# Designing a nanobody against a DUF2829 domain-containing protein

The target, a DUF2829 domain-containing protein: MNIRDAVREAERVGAKGIEREPYGLFIKPTNTTDCCIICTPWKKVPRWEPNYDDLASDDWYVVPEKGSDKNV

The starting nanobody, numbered sequentially like the target: QVQLVESGGGLVQAGASLRLSCAASGSALDDPDATIGWYRQAPGKQRELVAAIQVYNDNTNYADSVKGRFTISRDRAKNMVYLQMNSLKPEDTAVYYCNFLSIEGRRYYHSWGQGTQVTVSS

Predicted starting complex, target first:
């Protein structure tokens, strides 16, 4: 999905954030002064600077919250 | 740009061990903001993290499915990162990729190797 739809879906389902590929790095969108946050297991970097390809790409995915079980 | 070359893949029987190697270009393993990792992709599945190591403190992170069996390590002098895989299982069958990730300022940069096939027969 594109970045717009990924951000909206992540908010709708309470996900951790969005990613382009499942590589242990994700972006957490916020409406705060932190803006969108780069997240890794060890580091959070606020005010991510996306490039053109990040904005134009169609390869975004939602990163589900691990504590929220997709229960049967 | 950081270039990565994986080697050490192959066909082994369940219970065997393999060591994967990743040769990194330049001073990649001297970048204190960098993380080097091993990812794998089985047919029809998404690529997943296997093991990663942070350059500045050597902190490691492992997928739950490999904890206790796999060990990530590095040789800074040779710009090499290793994945020691013990007690291999058929479900470990995948293409294994070396990944370099650095965060500089408010951007991230990454590089991937071309992958090395690991096949574990039962």
């Amino acid at each position: 999905m594109n970045i717009r739809d990924a951000v909206r879906e992540a908010e709708r389902v309470g996900a951790k954030g969005i990613e382009r590929e499942p590589y242990g790095l994700f972006i957490k969108p916020t409406n705060t002064t932190d803006c969108c946050i780069i997240c890794t297991p060890w580091k959070k970097v606020p005010r991510w600077e996306p490039n053109y390809d990040d904005l134009a790409s169609d390869d975004w995915y939602v990163v589900p919250e691990k504590g929220s079980d997709k229960n049967v | 740009q950081v270039q990565l070359v994986e080697s050490g893949g192959g066909l082994v029987q369940a219970g065997a061990s393999l060591r994967l190697s990743c040769a990194a270009s330049g001073s990649a393993l001297d970048d204190p903001d960098a993380t080097i990792g091993w990812y794998r992709q089985a047919p029809g599945k998404q690529r997943e993290l296997v093991a990663a190591i942070q350059v500045y403190n050597d902190n490691t992170n492992y997928a739950d499915s490999v904890k206790g069996r796999f060990t990530i390590s590095r040789d800074r002098a040779k710009n090499m990162v290793y994945l020691q895989m013990n007690s291999l299982k058929p479900e470990d069958t995948a293409v294994y990729y070396c990944n370099f990730l650095s965060i500089e300022g408010r951007r991230y940069y990454h590089s991937w190797g071309q992958g090395t096939q690991v096949t574990v027969s039962s």

Nothing here comes from an assay; all structures and effects on binding are a model's predictions.

## CDR3 and its neighbours

The first trial is L101->Y in the binder's CDR3, where the leucine rests against the target's L25. Predicted binding ends up about where it was, so the starting design remains the incumbent, the best so far. The tyrosine trades that contact for a hydrogen bond to the backbone of target Y23, apparently an even exchange.

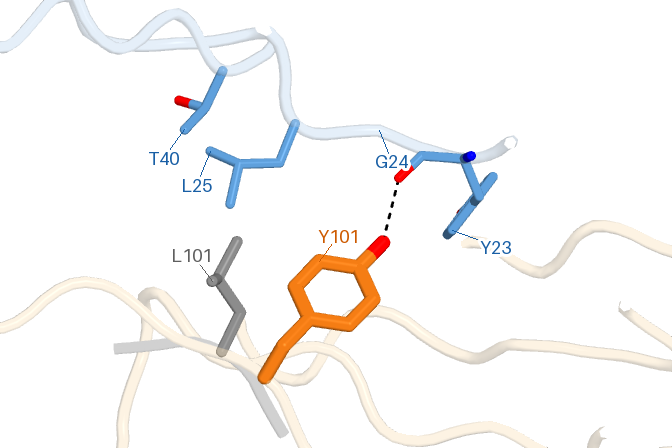
L101->Y beside target Y23 and L25, with the old side chain gray, the new one orange and target residues blue. The close-ups each come from a single predicted structure, whose polar contacts are dashed; some don't hold up in repeat predictions, and the text doesn't count them.

Next come D33->Y in CDR1 and R106->Y in CDR3. Binder D33 forms a salt bridge with target K43. Binder R106 lies against the target's like-charged R47 and holds its E49 through both a salt bridge and a backbone hydrogen bond. Incorporating the pair is predicted to reduce affinity. No reliable binding pose emerges, so the contacts cannot say which change is responsible.

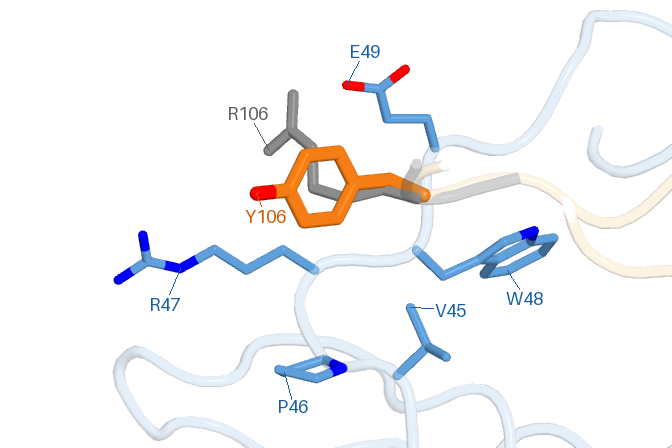
R106->Y near target R47 and E49.

R106->I replaces the same arginine on its own. The computed consequence for the complex is a loss, again without a trustworthy pose. Isoleucine is branched close to the backbone and has no polar group, which may suit the charged surface of target R47 and E49 poorly.

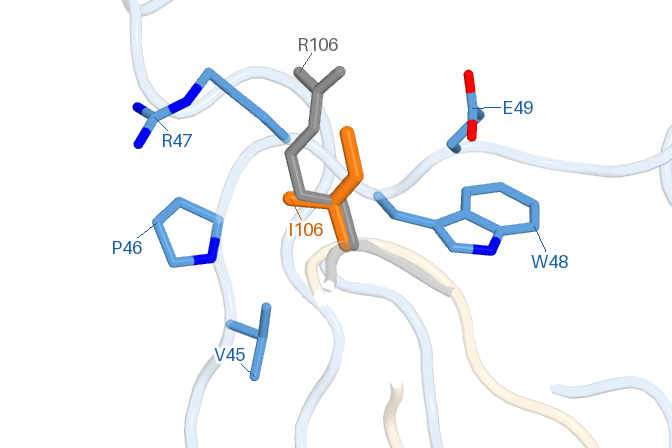
R106->I near target V45, R47 and E49.

A52->D alters a CDR2 residue with no lasting target contact, while Y108->F removes the hydroxyl from a CDR3 ring lying on target L25, I38 and W48. Should both be made, recognition is expected to deteriorate. The aspartate only grazes target Y23, and the phenylalanine touches target I27 in place of W48. Either an unpartnered charge or the altered ring packing could be the cost.

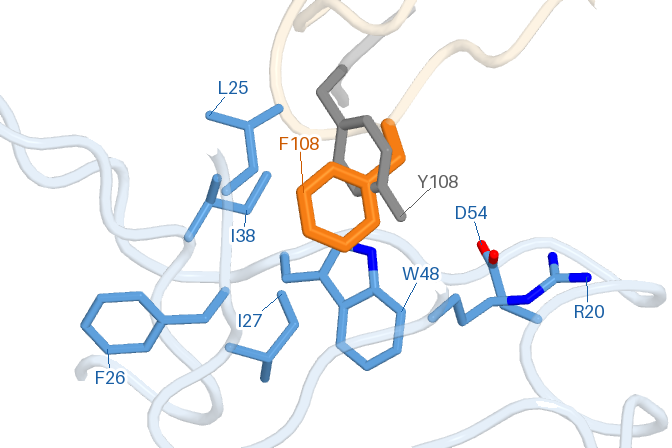
Y108->F among target L25, I27, I38 and W48.

R106->Y returns, now with R107->S, replacing both CDR3 arginines that form salt bridges with target E49. The binder ends up with weaker predicted binding. Both new residues hydrogen-bond to the backbone of E49, but its charge is left without these partners, a likely penalty.

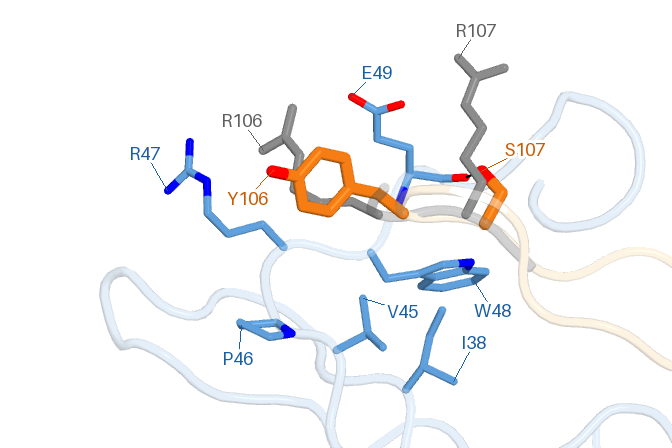
R106->Y and R107->S around target R47 and E49.

I103->L reshapes a CDR3 side chain that leans on target I38, and R106->K swaps the positive group beside target R47 and E49. Incorporating them lowers modelled affinity. The leucine packs against target K43 instead of I38, while the lysine loses the salt bridge yet stays close to R47's positive charge. Even conservative swaps can move contacts.

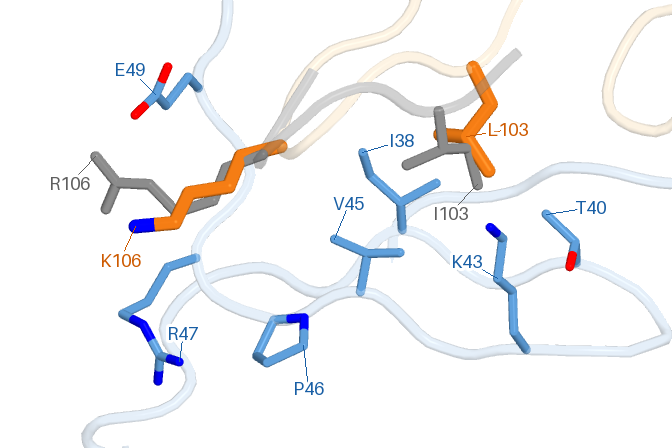
I103->L and R106->K with target I38, K43, R47 and E49.

D33->L removes the binder's charged partner for target K43, and G105->D adds an acid in CDR3 where glycine just brushes target V45. The predicted effect on complex formation is a loss. The leucine hardly reaches K43, and the aspartate sits at the edge of target E49, so a missing attraction and a new repulsion are both plausible causes.

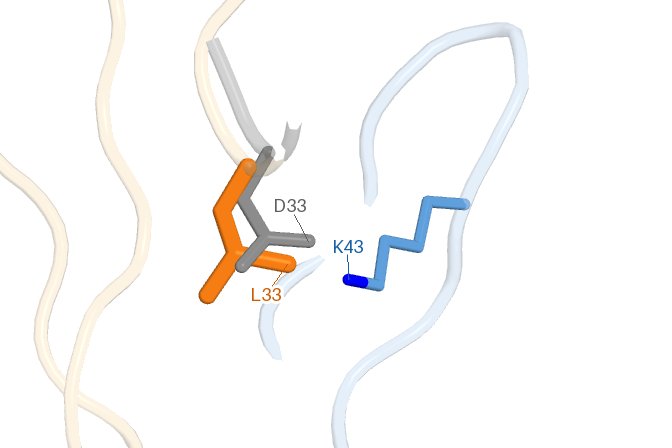
D33->L next to target K43.

I103->S and Y108->M change two binder residues that share target I38, with Y108 also covering L25 and W48. With both in place, computed recognition deteriorates. Methionine keeps the tyrosine's partners and adds target I27, but serine makes only glancing contacts, and binder R107 no longer packs against E49. The small serine may leave this hydrophobic patch underfilled.

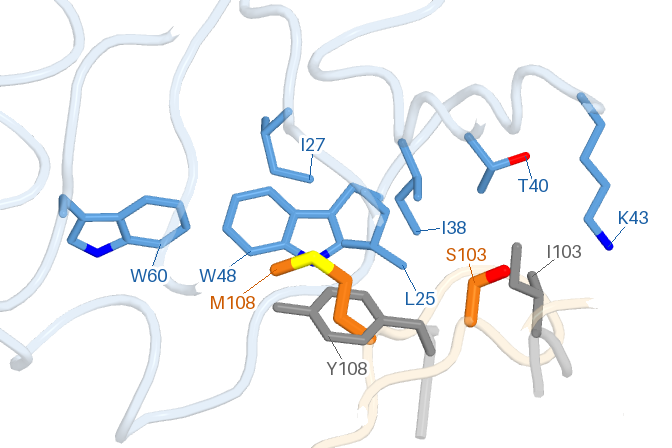
I103->S and Y108->M facing target L25, I27, I38 and W48.

L101->G strips away the binder side chain on target L25, and R107->D reverses the charge facing target E49. Predicted binding ends up far worse, and the starting design is still the incumbent. There is no dependable pose to inspect, though removing hydrophobic cover and setting acid against acid could each do harm.

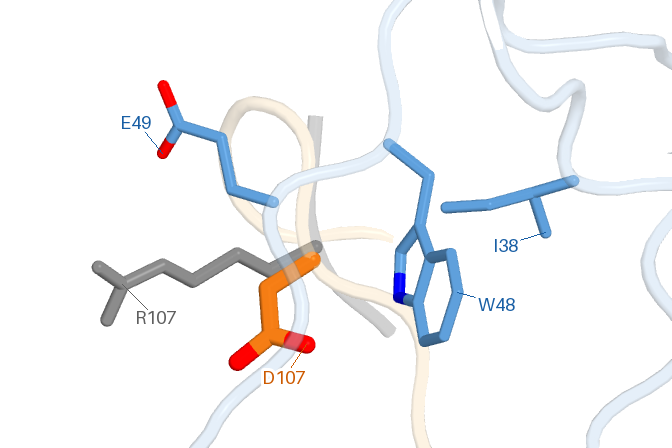
R107->D near target I38, W48 and E49.

## CDR1, CDR2 and the target's W42

T35->R lengthens a CDR1 residue that only skims target W42, and V55->T alters a CDR2 residue with no consistent target contact. Incorporating them is predicted to boost affinity, and both pass into a new incumbent. The arginine lies against W42 and hydrogen-bonds to the backbone of target Y23, while binder I103 gains contact with target W42 and K43. Arginine pairs well with aromatic rings and looks the likelier contributor, since T55 makes no lasting contact, but neither change is tested alone.

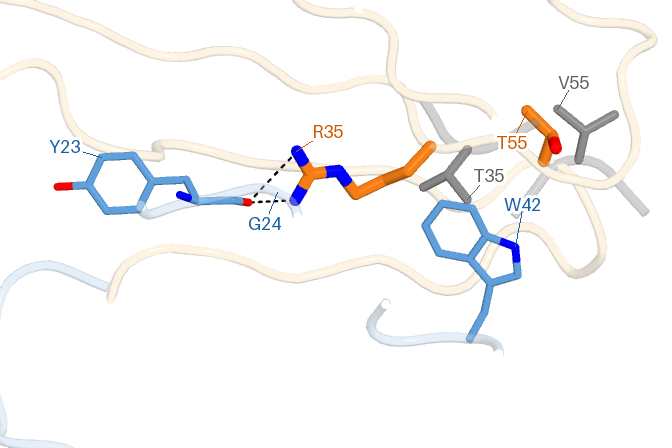
T35->R and V55->T with target Y23, G24 and W42.

Y56->A removes a CDR2 ring that, in this incumbent, packs against target W42. The modelled consequence is a gain, and the change is kept. Alanine has no persistent contact, binder I103 leaves W42, and binder R106 picks up target V45. These contacts do not readily explain the improvement, though less bulk may let the loops settle more comfortably.

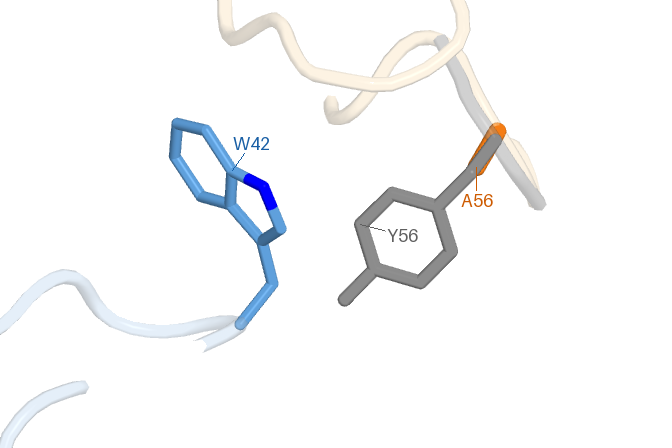
Y56->A beside target W42.

## The charged contacts and the target's L25 patch

R35->E reverses the binder's charge against target W42. It comes with Y108->M, replacing a tyrosine that covers target L25, I38 and W48 and now also hydrogen-bonds to target D54. Should both be made, predicted recognition deteriorates sharply. Glutamate still touches W42, but methionine loses W48 and D54, and the binder's framework Y39 loses its hydrogen bond to the backbone of target Y23. An acid probably suits the electron-rich tryptophan ring less well, although the two effects cannot be separated.

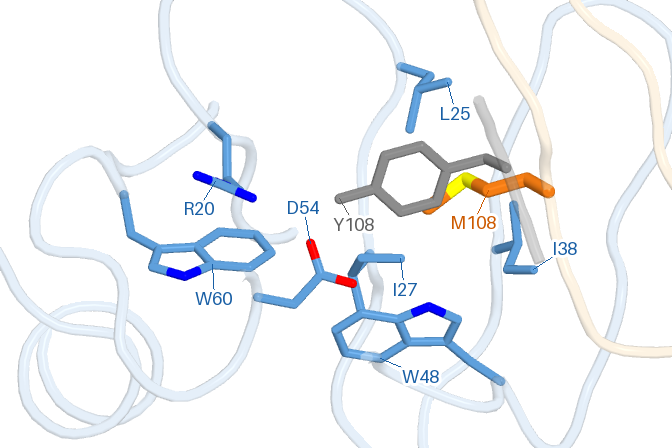
Y108->M among target L25, I38, W48 and D54.

D33->E and R107->K preserve the binder's charges opposite target K43 and E49, respectively. The design ends up binding worse in the prediction. Both salt bridges survive, but the glutamate does not pack against K43 as the aspartate did, and binder Y108 loses its bond to target D54. Shape seems to matter as well as charge.

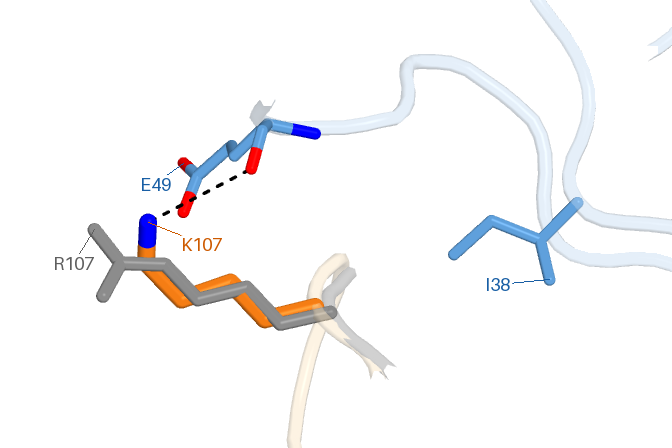
R107->K near target I38 and E49.

R106->Q and R107->F neutralize both binder partners of target E49, with R106 also touching target V45 and R47. Incorporating them is expected to reduce affinity. Glutamine keeps the hydrogen bonds to the target's backbone and phenylalanine still lies against E49, but both salt bridges disappear. As with R106->Y and R107->S, E49 appears to need a positive neighbour.

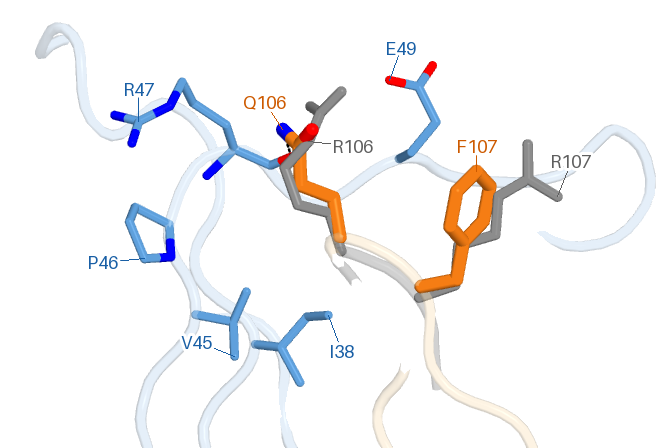
R106->Q and R107->F along target V45, R47 and E49.

D33->E now comes alone, lengthening the binder acid that packs and pairs with target K43. Its computed effect on the complex is a loss. Glutamate retains both interactions, but binder I103 loses touch with K43, while binder R35 regains its bond to target Y23. The shorter aspartate may hold the lysine where I103 can reach it too.

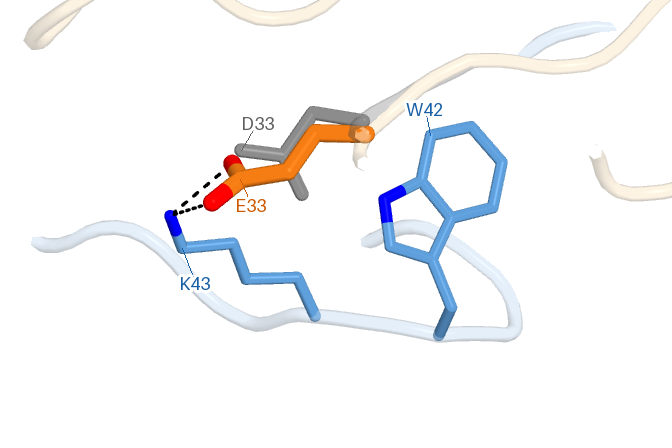
D33->E with target W42 and K43.

D33->K puts a positive charge opposite target K43, and L101->Y enlarges a binder residue now touching target L25 and W42. If both are made, modelled recognition falls steeply. The lysine finds no stable partner and the pose shifts, breaking contacts from binder Y39, I103 and R106, although the tyrosine keeps its neighbours. Because L101->Y alone was neutral in the starting design, charge repulsion is the stronger suspect.

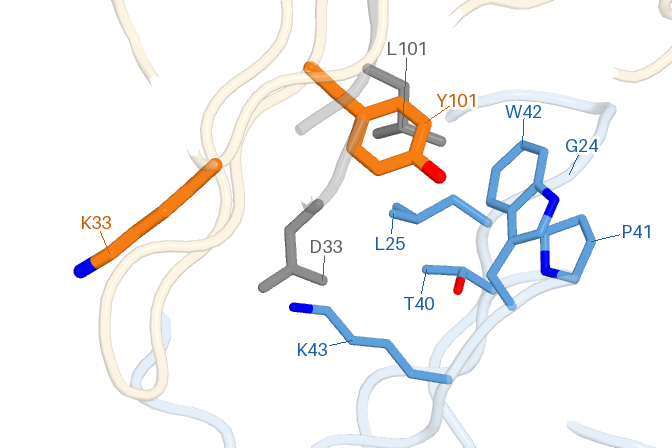
L101->Y and D33->K near target L25, W42 and K43.

## CDR2 and the target's P46 to E49 stretch

Q54->L changes a binder CDR2 residue resting on target W42. Alongside it, R106->H replaces the arginine that spans target V45, R47 and E49. The binder ends up with stronger predicted binding, and both changes join the incumbent. Leucine packs against target W42 and V72, and binder N61 now engages the target's tail at K70 and V72. Histidine gives up the salt bridge but hydrogen-bonds to the backbone of target P46 and R47, while binder R107 still pairs with E49. The wider hydrophobic contact and relief from repulsion by R47 could each contribute.

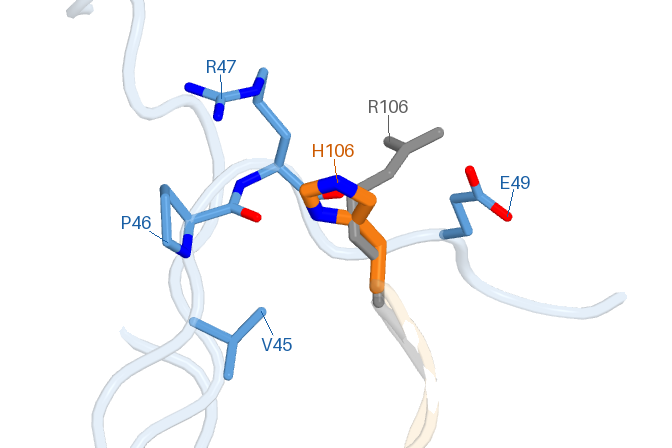
R106->H beside target P46, R47 and E49.

N61->K replaces the CDR2 asparagine that touches target K70 and V72 and hydrogen-bonds to the backbone of V72. H106->Y replaces the binder histidine bonded to target P46 and R47. Incorporating the pair is predicted to cut affinity greatly, so the incumbent stands. Lysine keeps only its packing on V72, perhaps repelled by K70, and tyrosine loses the bonds to P46 and R47. Binder Y108 recovers its bond to target D54, which is evidently not enough to compensate.

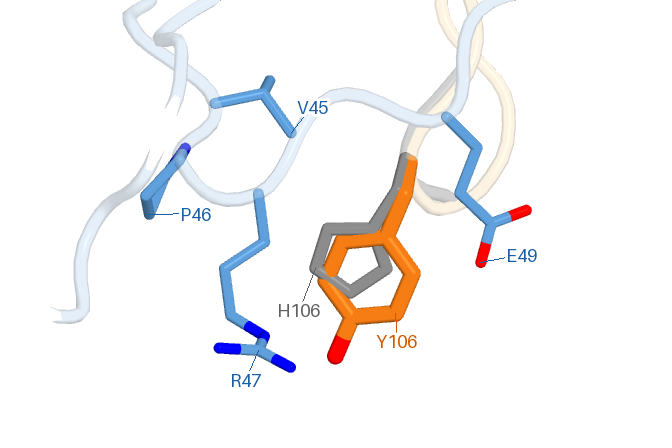
H106->Y beside target P46, R47 and E49.

## What this target wants

The best design overall carries T35->R, Q54->L, V55->T, Y56->A and R106->H. It is predicted to bind far better than the starting nanobody, with a confidently modelled interface.

Its sequence: QVQLVESGGGLVQAGASLRLSCAASGSALDDPDARIGWYRQAPGKQRELVAAILTANDNTNYADSVKGRFTISRDRAKNMVYLQMNSLKPEDTAVYYCNFLSIEGHRYYHSWGQGTQVTVSS

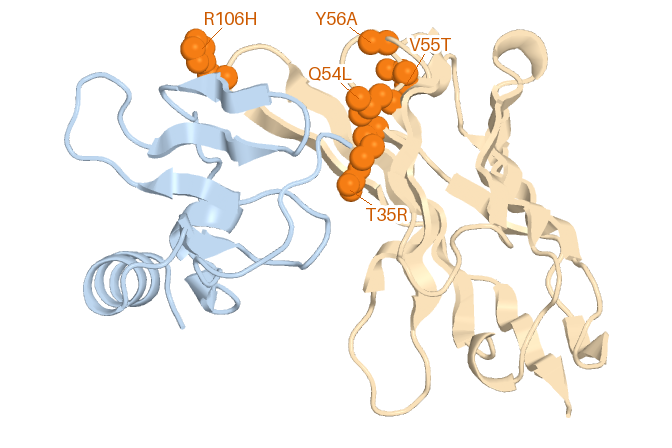
The final complex, with the target pale blue, the binder pale orange and the side chains that differ from the start as orange spheres.

The predictions favor matched charges at two sites: binder D33 against target K43, and binder R107 against target E49. Even glutamate is a poorer fit at 33, and every design that replaces R107 fares worse, though always with a second change.

They also favor hydrophobic cover from CDR3, with binder L101 on target Y23, L25 and W42, I103 on T40 and K43, and Y108 on L25, I38 and W48. Around target W42 and V72, the preferred binder combination is a long, positive R35, a nonpolar L54 and a small residue at 56.

Polar groups that reach the target's backbone complete the interface: binder R35 and Y39 to Y23, N61 to V72, and H106 to P46 and R47. Binder H110 and W112 add packing on target Y23.

The predictions argue against like charges facing target K43 or E49, leaving E49 without a positive partner, and isoleucine or tyrosine at binder 106. Designs that shrink binder 101 or 103, or put an acid at 35 or lysine at 61, also fare worse, but those warnings come from paired changes and are less certain.